Interviewer: What is the target?

Designer: It is a protein from an Acidobacteriaceae bacterium containing the N-terminal domain of the thiol:disulfide interchange protein DsbD.

Interviewer: The target sequence is MLLYAVCLTCLPCWCLAQQNKLVVNPPDPITVKRGAAATQVLKVTVLPGFHVNSDKPKAEYVIPLRLTWSDGPVEVKSVVFPKPEEIKVGPDLLTVFTGSFEIRTDLKAADNAAAGSATLNGKLRYQACSNDMCFRPASIDIHVPVVIE

The starting design, a 66-residue minibinder, is QEEKREKIIKIFEYKFQMLGYKYIDDDDYDEKWEIFKKFLEENPDKNEEELDKIFKKFYEYYKKNR

In silico complex, binder last:
Amino acid sequence: MLLYAVCLTCLPCWCLAQQNKLVVNPPDPITVKRGAAATQVLKVTVLPGFHVNSDKPKAEYVIPLRLTWSDGPVEVKSVVFPKPEEIKVGPDLLTVFTGSFEIRTDLKAADNAAAGSATLNGKLRYQACSNDMCFRPASIDIHVPVVIE
Amino acid sequence: QEEKREKIIKIFEYKFQMLGYKYIDDDDYDEKWEIFKKFLEENPDKNEEELDKIFKKFYEYYKKNR
């Protein structure tokens, strides 16, 4: 009887889970030597029944999937998205991501970079849609532990 | 027919949701959608391509005034 009441208080958690149509795995720590390059791999999952707009939509009014890194311990050289899927919405072709995919960020530590531990901070902005509706855009904060040697 | 028209309205609602979350303030979104939806309903003789041209003009207005 006592544990049953605790389950009922979890209803607000269900509403929060419904808002998150895109889940990002916690990023692995990166170790990089000064002057060297490394690749950060962000593992992303779009929940079943949803898709997110791609990083390079065809229509200007579409909110793209965007990964933005703040200035930090390493230089961001590029952010590479996978090949998107195409879907039709009336006369328009939309480019989207579904399921699980990876976003790859190429990094470089400067020759004179400070050695030690730091954090590379980013923000992943997305808009998810179902077949019937689109949801308010959301952002996920990304924190990557980095060790520069 | 009625099913075709409802499908067209759903398509433009979907597109308007994308536009609205980009250029229209949250407080204004429902009002602006109702204005556009009424236009769709009052122009049953326009095909999807003609409505898309009008949607793009509507979009350009909000883009300029954001």

Where do they meet?

Designer: The binder's first helix lies against the target's Glu60 to Ile63 loop and its Cys129 to Pro137 stretch, with the target's Val89 to Leu94 alongside. The second and third helices add contacts. Every structure and outcome here is a model's prediction, not a measurement.

Interviewer: What happens with p.Gln17Met, p.Asp52Glu and p.Phe55Ile?

Designer: The variant ranks lower and has no reliable pose. In the parent sequence, Gln17 hydrogen-bonds to the target's Cys134 backbone, while Asp52 and Phe55 in the third helix touch the target's Pro91 and Tyr61. Methionine cannot supply that bond, but any of the mutations could be responsible.

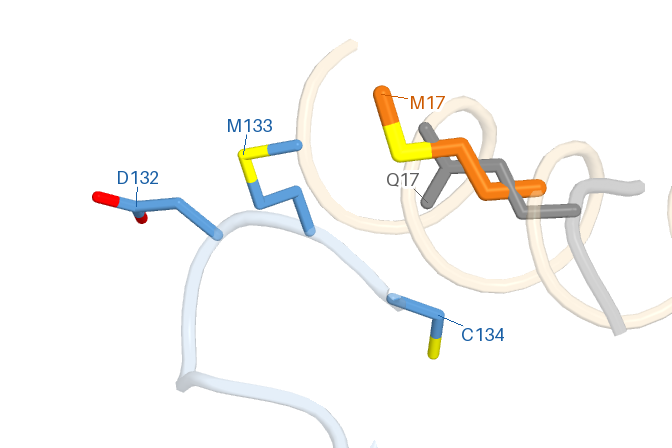
Binder mutation p.Gln17Met near the target's Met133 and Cys134, with the old side chain gray, the new one orange and target residues blue. Each close-up shows one of several predicted models, with close polar atoms joined by dashes; some don't hold up in repeat predictions, and the text doesn't count them.

Interviewer: And p.Tyr14Asn, p.Met18Asn and p.Lys22Tyr, all in the first helix?

Designer: Predicted affinity falls, and the model cannot place the binder with confidence. Tyr14 and Met18 originally cover the target's Cys134 and nearby hydrophobic residues, and Lys22 bonds to the backbone of the target's Glu60 and Val62. Short asparagines may leave gaps, and tyrosine probably cannot reproduce lysine's bonds.

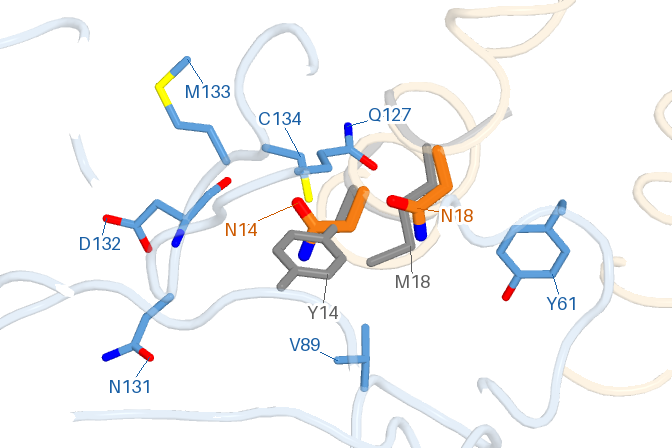
Mutations p.Tyr14Asn and p.Met18Asn, laid onto the earlier pose, near the target's Tyr61, Val89 and Cys134.

Interviewer: What about p.Tyr14Phe alone?

Designer: The ranking is essentially unchanged, so the parent sequence stays. The hydrogen bond to the target's His51 goes, but the ring still rests on the target's Val89, Cys129, Met133 and Cys134, and adds Asp132. The hydroxyl appears dispensable.

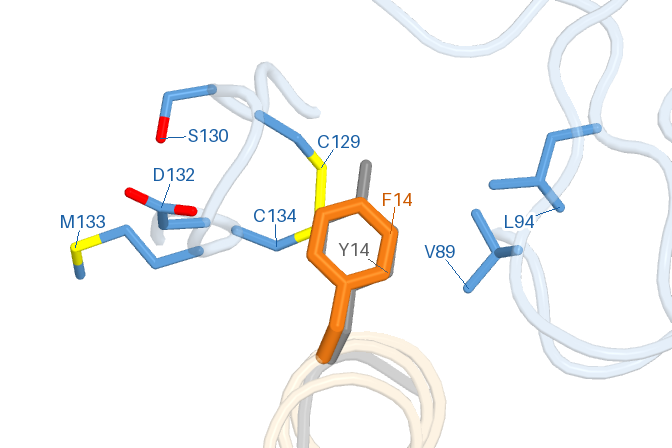
Mutation p.Tyr14Phe among the target's Val89, Cys129, Met133 and Cys134.

Interviewer: How do p.Tyr21Arg, p.Asp26Glu and p.Tyr59His fare?

Designer: The modelled interface improves greatly, and this becomes the parent sequence. Arg21 keeps tyrosine's contacts with the target's Phe135 to Pro137 and adds a hydrogen bond to the Cys134 backbone, despite lying near the target's positive Arg136. The longer Glu26, in the second helix, retains the salt bridge to Arg136 and now also lies against it, perhaps offsetting that repulsion. His59 still touches the target's Glu60 and Tyr61 but loses a hydrogen bond to Glu60. The credit cannot be divided among them.

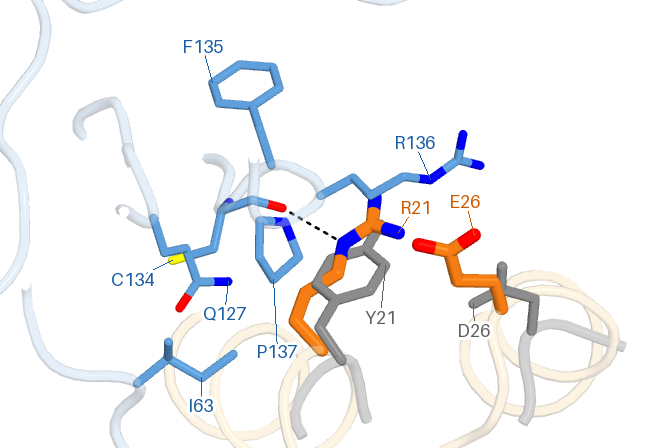
Mutations p.Tyr21Arg and p.Asp26Glu beside the target's Cys134, Phe135, Arg136 and Pro137.

Interviewer: What does p.Tyr14Phe do in this background?

Designer: Here it is expected to enhance affinity, and it is carried forward. The bond to the target's His51 again disappears while the ring's other contacts hold. The contacts do not explain the gain, but a mutation's effect can depend on the surrounding sequence.

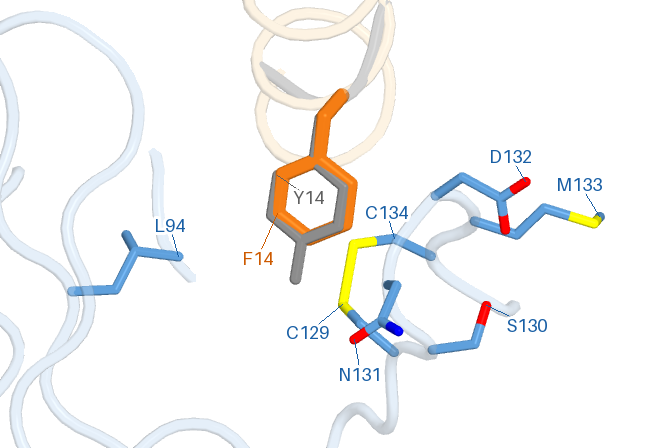
Mutation p.Tyr14Phe beside the target's Cys129, Asn131, Asp132 and Cys134.

Interviewer: Next are p.Ile8Leu, p.Leu19Met and p.Arg66Gln.

Designer: That variant ranks higher and becomes the parent sequence. Met19 lies against the target's Tyr61, as leucine does, while binder positions 8 and 66 have no consistent target contact before or after. The cause is unclear, although leucine generally suits a helix better than isoleucine.

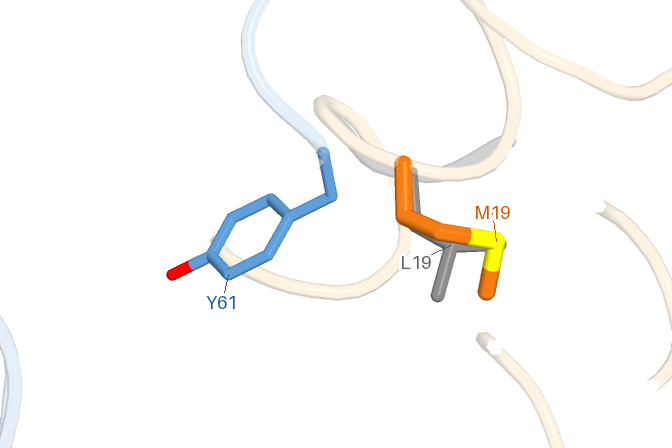
Mutation p.Leu19Met next to the target's Tyr61.

Interviewer: What follows from p.Phe14Leu, p.Met19Tyr and p.Glu26Leu?

Designer: They are predicted to destabilize the complex severely, leaving no dependable pose. The binder gives up its ring against the target's Val89 and Cys134, puts a bulkier residue by the target's Tyr61, and loses the acid facing the target's Arg136. Each is a plausible cost.

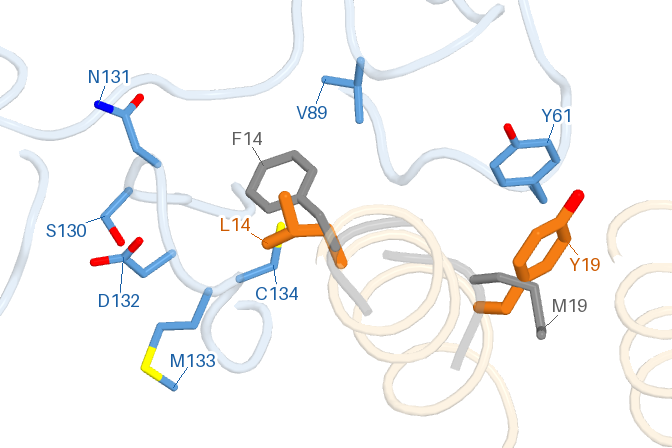
Mutations p.Phe14Leu and p.Met19Tyr near the target's Tyr61, Val89 and Cys134.

Interviewer: And p.Tyr23Lys, at the end of the first helix?

Designer: Predicted affinity falls sharply. Tyr23 touches the target's Tyr61 and hydrogen-bonds to the target's Glu60 backbone, whereas lysine makes no lasting contact. The binder's Ile11 and Arg21 also lose contacts, so the tyrosine may help seat the whole helix.

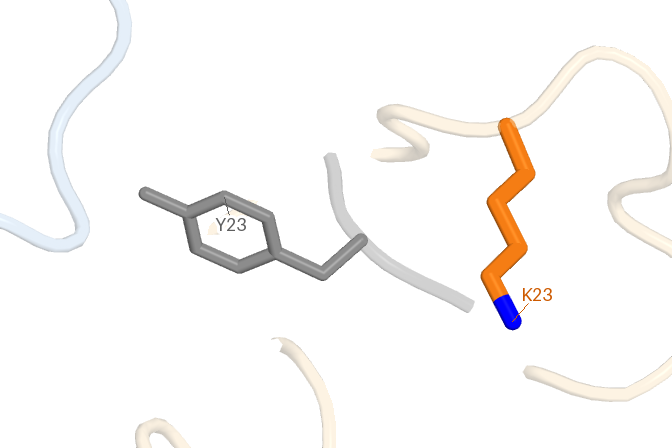
Mutation p.Tyr23Lys, with the old binder laid onto the new pose and no target residue near enough to draw.

Interviewer: What about p.Phe14Met with p.Met18Gln?

Designer: The modelled interface improves, and both join the parent sequence. Met14 leaves the target's Val89 and Cys129 and lies along Asn131 to Cys134. Gln18 trades the target's Leu94 for Val62 and Cys129, keeps Tyr61 and Cys134, and hydrogen-bonds to the target's Asn53. Glutamine resembles methionine in length, so it may fill the space while satisfying a polar partner, though neither mutation is isolated. The binder's Gln17 also exchanges a bond to the target's Asp132 for one to Gln127.

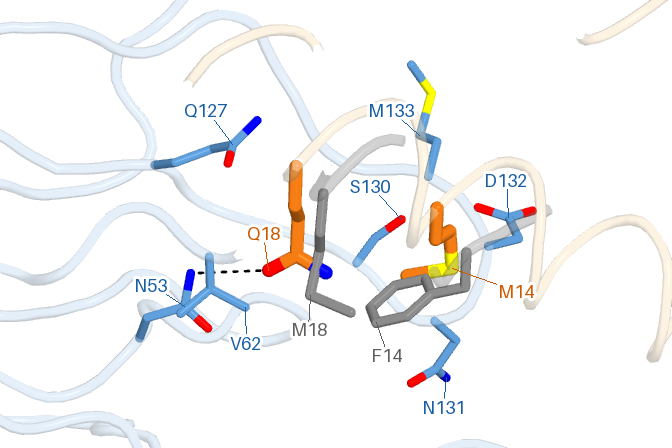
Mutations p.Phe14Met and p.Met18Gln near the target's Asn53, Val62 and Asn131 to Met133.

Interviewer: How about p.Tyr23Arg, p.Glu26Lys and p.Lys63Leu?

Designer: The variant ranks far lower, with no trustworthy pose. The binder's Glu26 and Lys63 form salt bridges to the target's Arg136 and Glu60, respectively. Neither replacement can do so, and Lys26 would face a like charge. Tyr23 only grazes the target in this parent sequence, but its loss may also count.

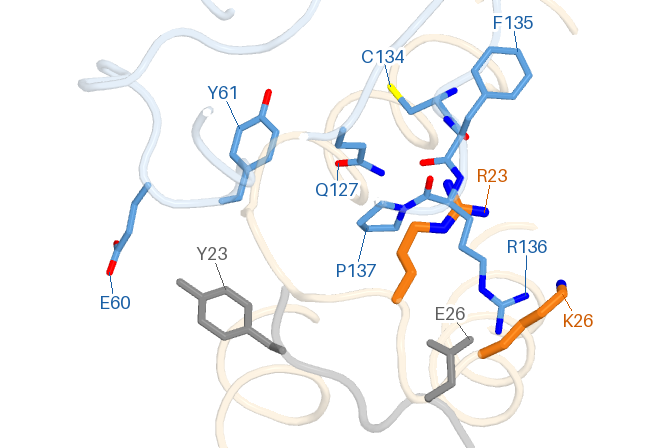
Mutations p.Glu26Lys and p.Tyr23Arg, laid onto the earlier pose, with the target's Glu60, Tyr61 and Arg136.

Interviewer: What does p.Phe55Tyr do in the third helix?

Designer: It is expected to reduce affinity. Phenylalanine sits against the target's Tyr61, but tyrosine hardly reaches it, and the binder's Lys22 loses that contact too. The added hydroxyl may be hard to accommodate there.

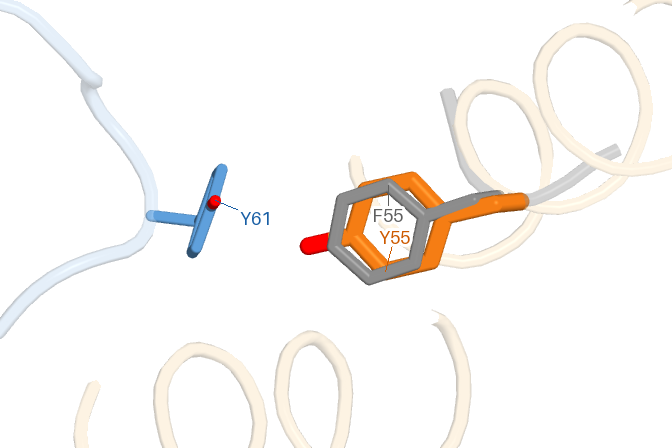
Mutation p.Phe55Tyr beside the target's Tyr61.

Interviewer: And p.Asp52Trp, in the same helix?

Designer: The modelled interface deteriorates badly. Tryptophan keeps the contact with the target's Pro91 and removes a negative charge near the target's Asp92, which sounds helpful. However, the binder's Lys15 comes off the target's Tyr61, and Met19 loses its backbone hydrogen bond to that residue. The large ring may be shifting the binder.

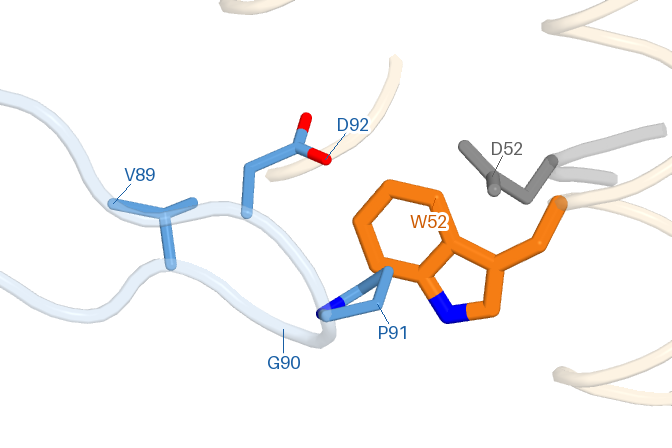
Mutation p.Asp52Trp by the target's Gly90, Pro91 and Asp92.

Interviewer: What comes of p.Lys4Arg, p.Met14Phe and p.Gln18Leu?

Designer: Predicted affinity holds about level, and the parent sequence is kept. Binder position 4 stays off the interface. Leu18 loses the bond to the target's Asn53, but it and Phe14 both reach the target's Leu94, and Phe14 regains the target's Val89. Hydrophobic contact seems to compensate for the polar bond.

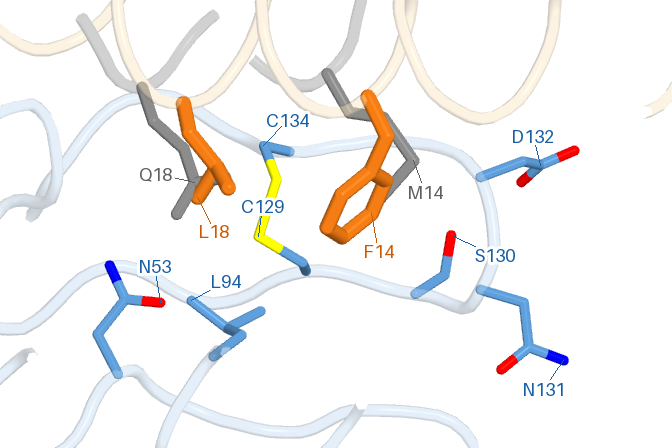
Mutations p.Met14Phe and p.Gln18Leu near the target's Asn53, Leu94, Cys129 and Cys134.

Interviewer: And p.Gln18Phe by itself?

Designer: It ranks much lower. The ring keeps glutamine's neighbours and adds the target's Leu94, but cannot hydrogen-bond to the target's Asn53, and the binder's Met14 loses the target's Cys134. Since the variant with Leu18 manages without that bond, excess bulk is the likelier problem.

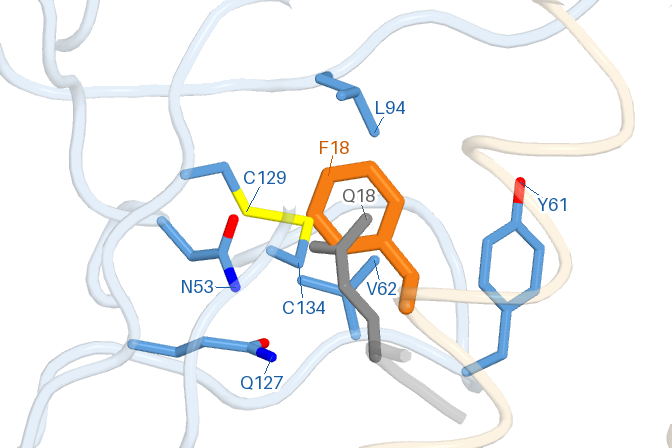
Mutation p.Gln18Phe among the target's Asn53, Tyr61, Val62, Leu94 and Cys134.

Interviewer: What about p.Met14Ile with p.Tyr23Asn?

Designer: The pair is predicted to destabilize the complex strongly. Of the target stretch from Asn131 to Cys134 that methionine covers, Ile14 touches only Asp132, perhaps because it is shorter and branched. Asn23 loses tyrosine's faint contact with the target's Glu60 and Tyr61. Either could explain the drop.

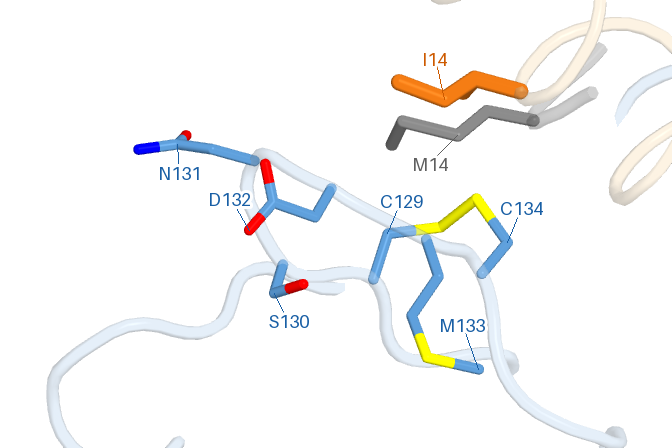
Mutation p.Met14Ile alongside the target's Asn131, Asp132, Met133 and Cys134.

Interviewer: How does p.Gln17Lys fare?

Designer: Predicted affinity falls steeply. Lysine still touches the target's Cys134, but the hydrogen bond to that residue's backbone is gone, as is the one from the binder's backbone to the target's Gln127. Glutamine's neutral amide, which can both donate and accept hydrogen bonds, seems better matched here.

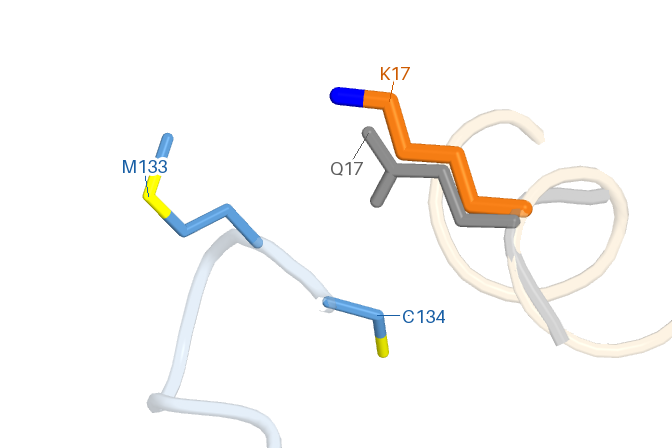
Mutation p.Gln17Lys next to the target's Met133 and Cys134.

Interviewer: And p.Lys10Arg, p.Lys15Arg and p.Gln17Asn?

Designer: The variant ranks far lower. Arg10 adds a salt bridge to the target's Asp132, and Arg15 keeps the one to the target's Asp92 while hydrogen-bonding to Tyr61. Asn17 retains the bond to the target's Cys134, but the backbone bonds from position 17 to the target's Gln127 and from Met19 to the target's Tyr61 vanish. The shorter amide or bulkier arginines may displace the helix.

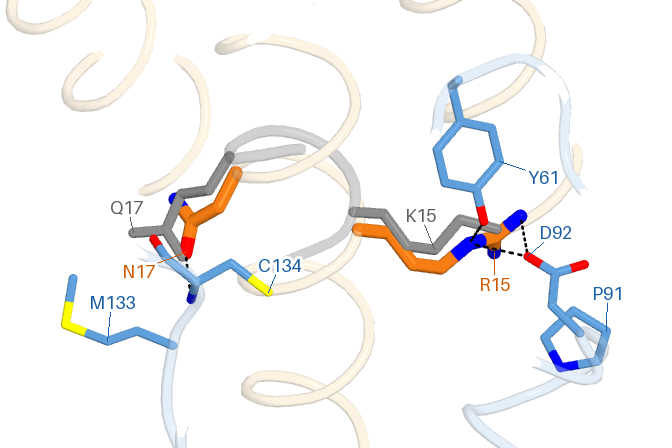
Mutations p.Lys15Arg and p.Gln17Asn with the target's Tyr61, Asp92 and Cys134.

Interviewer: Which design comes out best overall?

Designer: The one carrying p.Ile8Leu, p.Tyr14Met, p.Met18Gln, p.Leu19Met, p.Tyr21Arg, p.Asp26Glu, p.Tyr59His and p.Arg66Gln. It ranks far higher than the start, and its interface is predicted with confidence.

Its sequence is QEEKREKLIKIFEMKFQQMGRKYIDEDDYDEKWEIFKKFLEENPDKNEEELDKIFKKFHEYYKKNQ

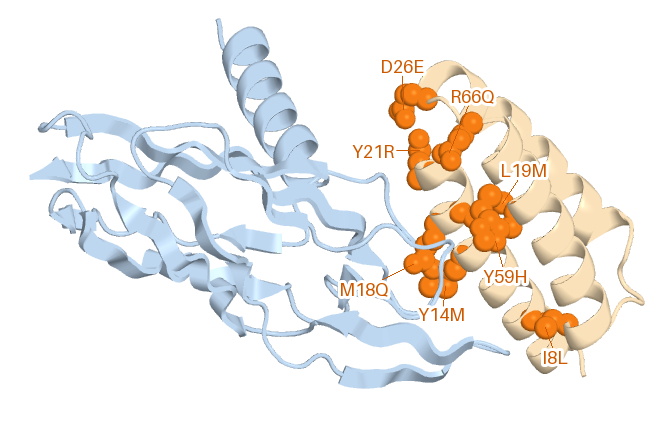
The final complex, with the target pale blue, the binder pale orange and side chains that differ from the start as orange spheres.

Interviewer: So what does this target want from a binder?

Designer: The predictions favor a first helix centred on binder positions 14, 17 and 18, around the target's Cys134. They prefer glutamine at 17, with either Met14 and Gln18 or Phe14 and Leu18. Around the target's Tyr61, they favor Tyr23 and Phe55, and the best design also has Met19 and Lys22 there. Arg21, Glu26 and His59 are favored as a set. The best design pairs the binder's Lys15, Glu26 and Lys63 with the target's Asp92, Arg136 and Glu60, respectively.

The predictions argue against large rings at 18 or 52, lysine at 17 or 23, and tyrosine at 55. Shorter side chains at 14 and loss of the acid at 26 also look risky, though they appear only alongside other mutations. Extra contacts count for little in these models when the neighbouring ones are disturbed.